User: The target is the EKC/KEOPS complex subunit TPRKB-like from Curculionoidea: MAYSVELDDATQSIITMQLFENVKNTSELRKKAMSGKLECCLIKSNLIFDPFQVVVAANKALTHKKRTTKSNYTEILFNLSLSSNITQSLQTFGVADSDTNILVVVISKKNDTDSAKEIFSEIDGDILDISELSCINDRLAIKKLYKISDVEYHNIDLLDSIVSRIATKD

The starting design is an 81-residue minibinder: QNKEIEEERLEIKEIAEFFAKARKKLEDKLRQLRRDLEDGKITDDEAREISPDAFIEFFEEMKKLRKEFRKLIELLEKLEQ

Here is the predicted structure of the unmutated complex.
């Protein structure tokens, strides 16, 4: 099942996410996305705890007056990261050529029902229900990446620890 | 001293609840907004005015709660010395 939610509607945008496994063409997809020939964000799925994590990062990308990176999709990757280093942020959250489990994110206009489907059709892999993120994500890697202390980890919902950091970055 | 530590740990639980409530409030608002748009109860222009306020409120609450949580952890660490 794809995940869809309305974003900050200043742009009348919808975010759609689809989880894939056994992806065979990640290197090709990555090249297309980096060149702008594929209009999507390609994220390491094991670093995403919940779709809402991406929603917060995407909303921030769409409402920012001045973009830090080249595109809304690179801005999502930057916003997911605590780092102020753009390259490190993209390398951390963006898919690597060898990755076979990926989360594909598309931002489209409300009246555009086909763009996400066309983009998802380019993924040569198996569709997973978005709820499968709970089986795939690496909680300890996420905890380390977001620098979440043991006290916080044991007392605050992990999703809230994550999104509060994304929301308050800079 | 042990009573003060227990009180601070209880406040941590309360902050955790506020984090969760802020997220749920935003999620519920976005979900309702989508339904209202699909049902034709509001226009795209009306949704535009509502949605930005919900995210602004969420970001402001996250900033407040992170600040409060940091202060609480600092106090707890001092008490445990």
């Amino acid at each position: 099942m794809a995940y869809s939610v309305e974003l900050d509607d200043a742009t009348q945008s919808i975010i759609t996410m689809q989880l894939f496994e056994n992806v065979k063409n990640t290197s090709e997809l990555r090249k297309k996305a980096m060149s702008g020939k594929l209009e999507c964000c390609l994220i390491k799925s094991n670093l995403i705890f919940d779709p809402f994590q991406v929603v917060v990062a995407a909303n921030k990308a769409l409402t920012h007056k001045k973009r830090t990176t080249k595109s809304n999709y690179t801005e999502i990757l930057f916003n997911l990261s605590l780092s102020s280093n753009i390259t490190q942020s993209l390398q951390t959250f963006g898919v690597a050529d060898s990755d076979t489990n990926i989360l594909v994110v598309v931002i489209s206009k409300k009246n555009d029902t086909d763009s996400a489907k066309e983009i998802f059709s380019e993924i040569d892999g198996d569709i997973l229900d978005i709820s499968e993120l709970s089986c795939i994500n690496d909680r300890l890697a996420i905890k380390k990446l977001y620098k979440i202390s043991d006290v916080e980890y044991h007392n605050i919902d992990l999703l809230d620890s994550i999104v509060s950091r994304i929301a308050t970055k800079d | 001293q042990n009573k003060e530590i227990e009180e601070e740990r209880l406040e941590i639980k309360e902050i955790a609840e506020f984090f969760a409530k802020a997220r749920k409030k935003l999620e519920d608002k976005l979900r309702q907004l989508r339904r209202d748009l699909e049902d034709g109860k509001i226009t795209d222009d009306e949704a535009r005015e509502i949605s930005p306020d919900a995210f602004i409120e969420f970001f402001e609450e996250m900033k407040k709660l992170r600040k409060e949580f940091r202060k609480l952890i600092e106090l707890l660490e001092k008490l445990e010395q």

How does it sit?

Expert: It lays two helices against a mostly helical surface. On the first, binder F19 covers target I156, D160 and S164, while R23 forms salt bridges with target D157 and D160. On the second, binder F55, F58 and F59 line a patch including target F52, V56 and N59, and R66 pairs with target E152.

All structures and binding effects here are computed predictions, not experimental findings. Each candidate changes the template, the best design so far, and is compared with it.

User: What does P52->S do in the binder?

Expert: Predicted affinity rises, and this becomes the template. The proline rests against target D8, whereas serine makes no lasting contact. The gain may come from a less constrained backbone in the second helix.

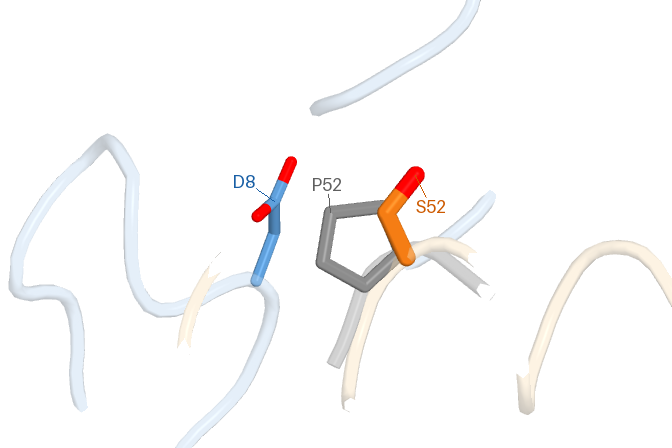
P52->S beside target D8, with the old side chain gray, the new one orange and target residues blue. The close-ups each come from a single predicted structure, whose polar contacts are dashed; the text follows the consensus of the predictions, so the two can differ.

User: And F55->Y/R66->K?

Expert: Predicted affinity falls sharply. Tyrosine keeps the contact with target N59, adds L7 and V55, and hydrogen-bonds to the E6 backbone. Lysine gives up arginine's salt bridge to target E152 and hydrogen bond to S164, turning to T168. The pair leaves each change's share unclear.

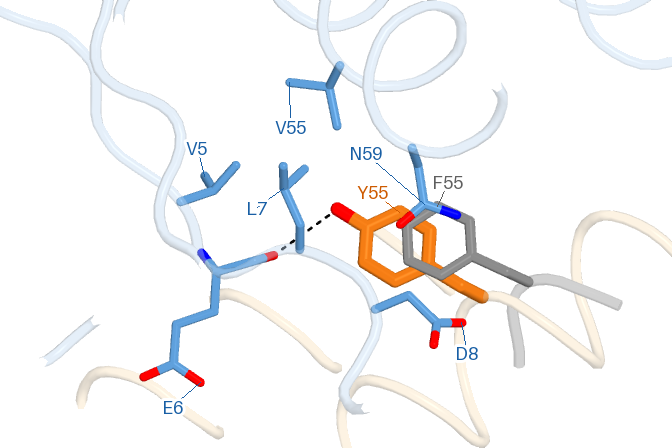
F55->Y among target E6, L7, V55 and N59.

User: What about D44->E?

Expert: The score is about level, so the template stays. Aspartate lies near the like-charged target D9; glutamate has no persistent contact. Easing that possible repulsion seems to matter little.

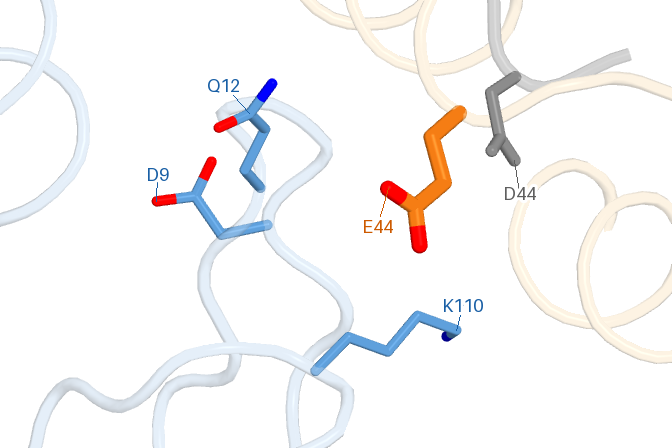
D44->E with target D9, Q12 and K110.

User: R66->A?

Expert: It is expected to hurt badly. Alanine only grazes target S164 and T168, losing the bonds to E152 and S164, and binder A16 and F19 slip off target I156. Arginine's reach and polar tip probably help seat this template.

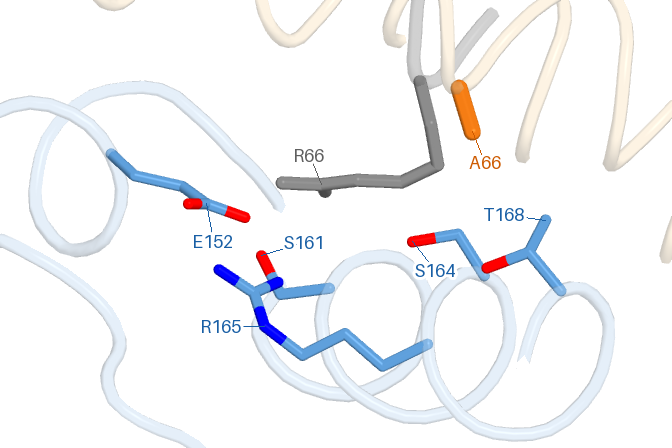
R66->A near target E152, S164, R165 and T168.

User: How does F55->H/K63->Q fare?

Expert: It is far inferior by the score. Position 55 leaves target N59, position 63 leaves target T168, and the binder shifts, losing hydrophobic contacts with target F52, V56 and I156. The smaller, more polar ring may anchor poorly, though either change could contribute.

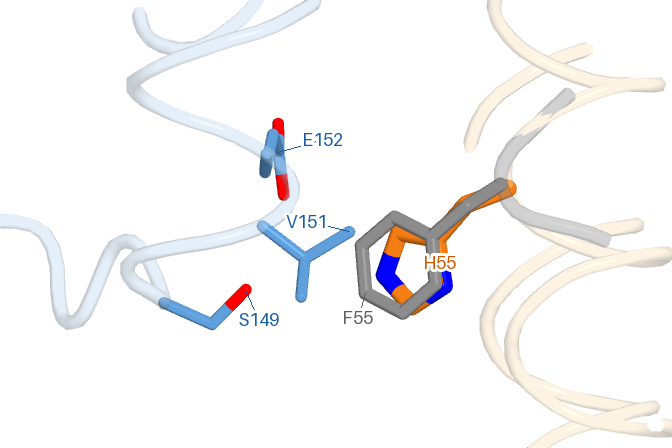
F55->H, with the old binder laid onto the new pose and target S149, V151 and E152 drawn.

User: D44->S?

Expert: Predicted binding is essentially unchanged. Serine removes the negative charge near target D9 and just brushes Q12 and K110, suggesting that this charge is unimportant. The template keeps aspartate.

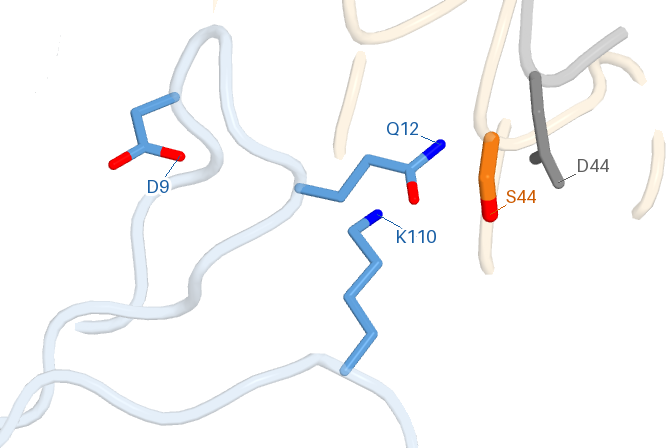
D44->S with target D9, Q12 and K110.

User: R48->K?

Expert: It is expected to neither help nor hurt, and is not kept. Both long, positive side chains lie against target D9 and A10.

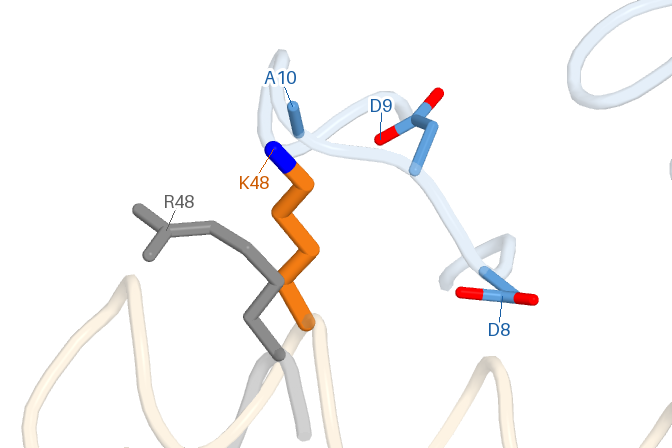
R48->K beside target D8, D9 and A10.

User: What happens with R23->K/D44->Y?

Expert: The pair is predicted to impair binding severely. Lysine still meets target F52 but loses L159 and the salt bridges to D157 and D160, which arginine's broad tip can span. Tyrosine settles against target Q12 and K110. Position 44's earlier tolerance points toward R23->K, but neither change is isolated.

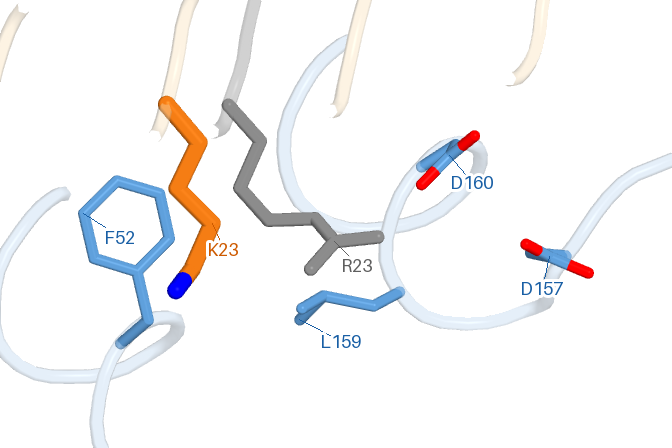
R23->K among target F52, D157, L159 and D160.

User: F19->I?

Expert: Predicted affinity drops steeply. Phenylalanine spans target I156, D160 and S164, while isoleucine reaches only D160. Binder R66 also loses its bonds to target E152 and S164. Hydrophobicity alone seems insufficient without the ring's reach.

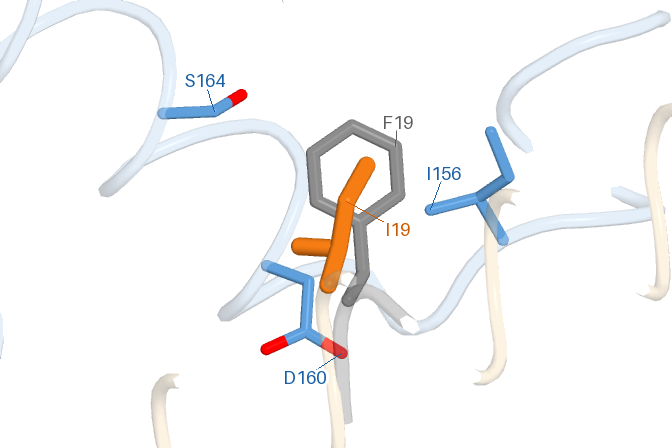
F19->I against target I156, D160 and S164.

User: R66->P?

Expert: By the score it is greatly inferior, and no reliable binding arrangement emerges. Proline cannot reproduce arginine's bonds to target E152 and S164, and may also distort the helix.

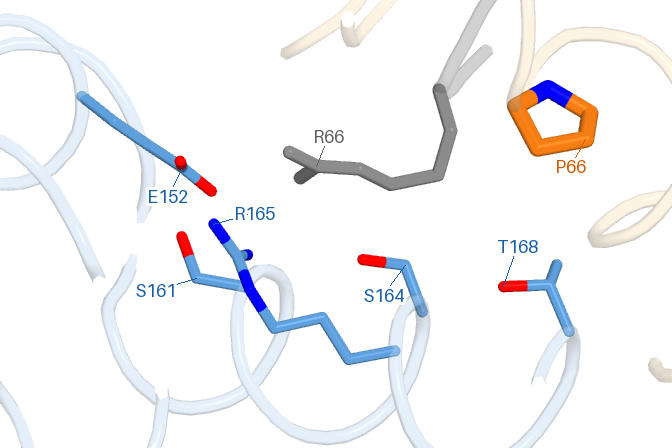
R66->P near target E152, S164 and R165.

User: And F19->G/F69->R?

Expert: Together they are expected to hurt greatly. Glycine leaves only a faint contact with target D160. Arginine at 69 keeps target E152, loses I156 and hydrogen-bonds to S164, but sits near the positive R165. Binder R66 loses its bonds to both E152 and S164. Removing the F19 ring is a plausible cause, though not separable here.

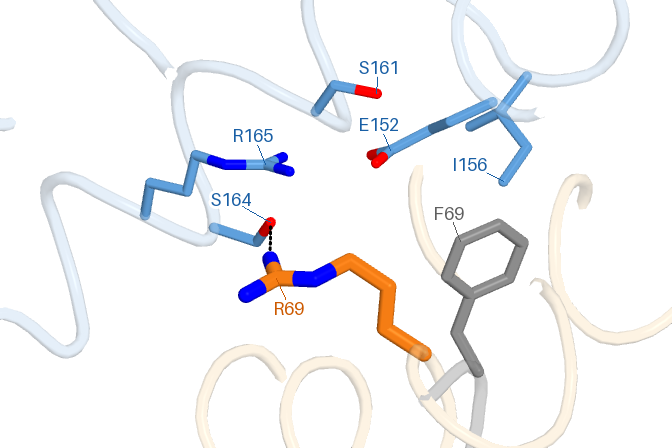
F69->R with target E152, I156, S164 and R165.

User: What about A20->K/F69->A?

Expert: This is predicted to improve binding and becomes the template. Where A20 only skims target D160, lysine forms a salt bridge with D157. Alanine at 69 gives up most of the ring's contact with target E152 and I156, while binder I73 and L76 gain E152 and V151, respectively. R66 loses its hydrogen bond to target S164. Added charge pairing or reduced bulk could explain the gain.

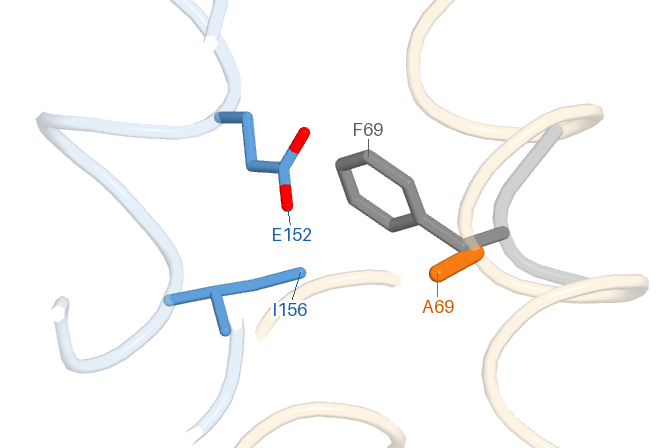
F69->A beside target E152 and I156.

User: I50->L?

Expert: Predicted affinity holds about steady, and the template stands. Neither side chain has a sustained contact with the target.

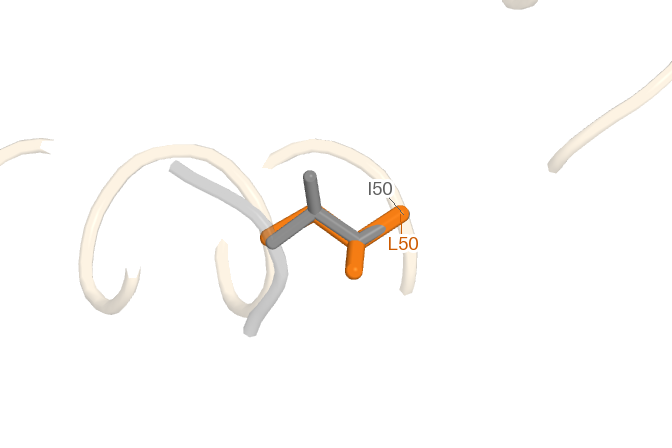
I50->L, with no target residue close enough to be drawn.

User: S52->R/F58->M?

Expert: Predicted affinity falls. Arginine makes fuller contact with target D8 than serine does, but binder F55 loses D8. Methionine keeps target F52 and loses V56. A flexible chain may fill this hydrophobic patch less well than a ring, although arginine could also be responsible.

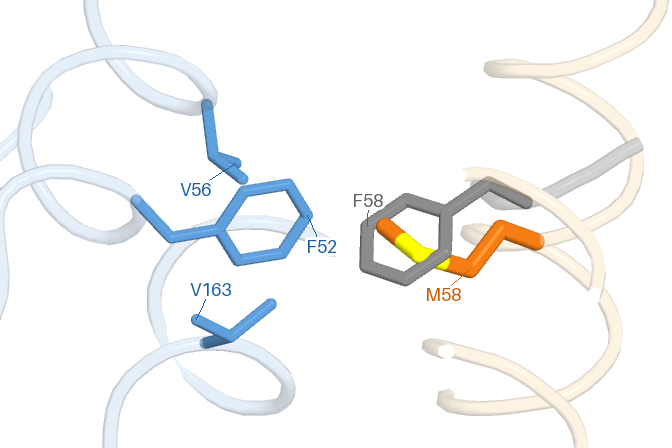
F58->M among target F52, V56 and V163.

User: F59->K?

Expert: It ties roughly with the template by the score and is not adopted. The ring's contacts with target V56, K60 and A167 give way to light touches on A167 and T168. Binder F58 picks up A167 and R66 regains its hydrogen bond to target S164, perhaps compensating.

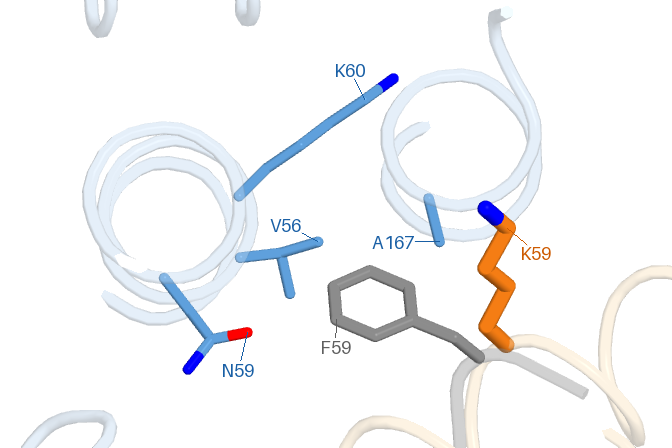
F59->K near target V56, K60 and A167.

User: E77->K?

Expert: No real effect on binding is predicted, so glutamate stays. Lysine loses the hydrogen bond to target S149 but still lies against V151, suggesting that the bond is dispensable.

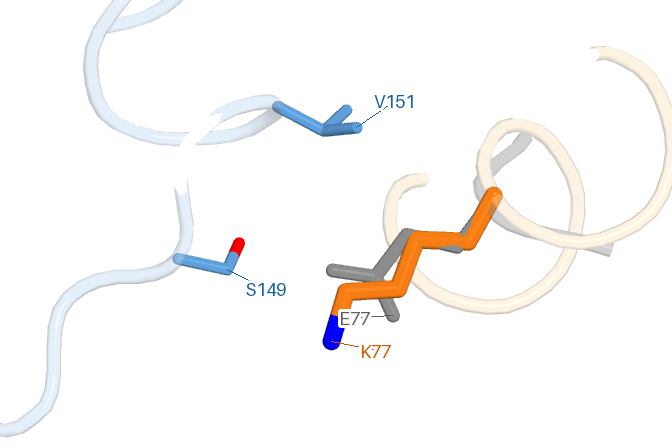
E77->K beside target S149 and V151.

User: L30->P?

Expert: The score hardly moves, and leucine is retained. Both residues make only glancing contact with target E6. Binder S51 gains a hydrogen bond to target D8, while the salt bridges from D44 to target K110 and R66 to target E152 disappear. The contacts don't explain why a proline within this helix is tolerated.

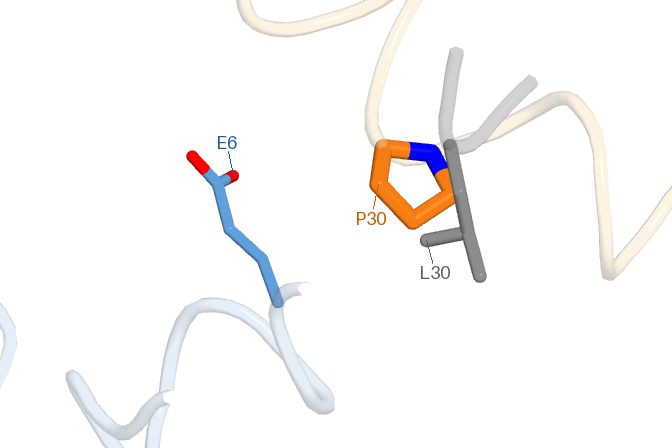
L30->P near target E6.

User: F55->W?

Expert: It is superior by the score and becomes the template. Tryptophan keeps target D8, V55 and N59 and trades L7 for F52, while binder S51 and the S52 backbone gain hydrogen bonds to target D8. The larger ring probably fills this site better, despite F58 losing target V56 and both D44 and R66 losing their salt bridges.

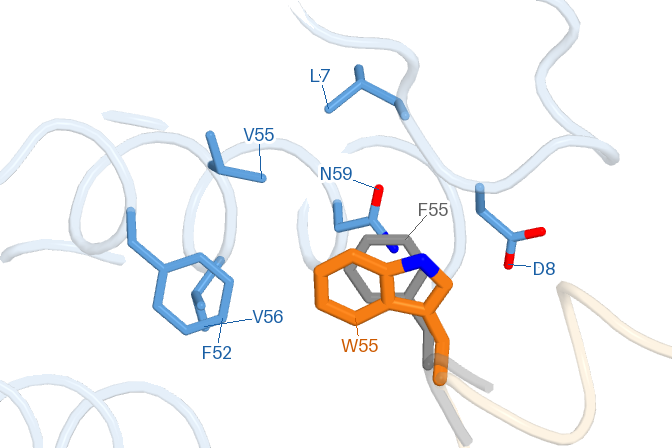
F55->W among target L7, D8, F52, V55 and N59.

User: Which design is best overall?

Expert: The one carrying A20->K/P52->S/F55->W/F69->A, which is far superior to the start by the score and has a confidently predicted interface: QNKEIEEERLEIKEIAEFFKKARKKLEDKLRQLRRDLEDGKITDDEAREISSDAWIEFFEEMKKLRKEARKLIELLEKLEQ

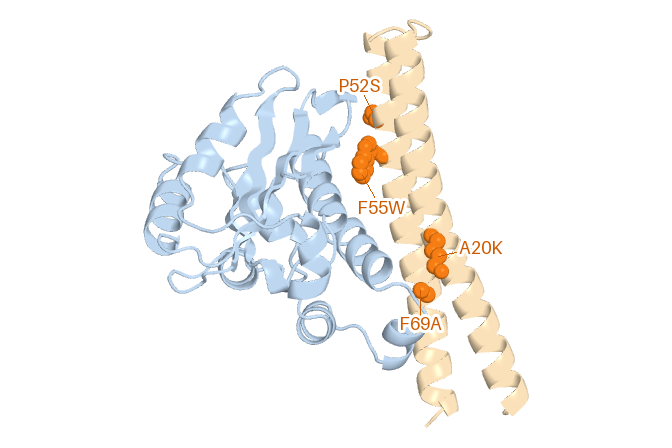
The final complex, with the target pale blue, the binder pale orange and side chains that differ from the start as orange spheres.

User: What does this target want from a binder?

Expert: The predictions favor large aromatic side chains at the core: binder F19 across target I156, D160 and S164, W55 against target D8, F52, V55 and N59, and probably F58 on target F52 and V163. They also appear to favor arginine at 23, bridging target D157 and D160, and at 66, beside target S164. R66's salt bridge and hydrogen bond are both absent from the final design, so its value may lie partly in shape.

Serine is preferred to proline at binder position 52. K20 and A69 are supported only as a pair, and K20's salt bridge does not persist in the final model. Positions 30, 44, 48, 50, 59 and 77 tolerate the single changes tried. The predictions argue against shrinking F19 or replacing R66, and, less certainly because they come in pairs, against lysine at 23, histidine or tyrosine at 55, and methionine at 58.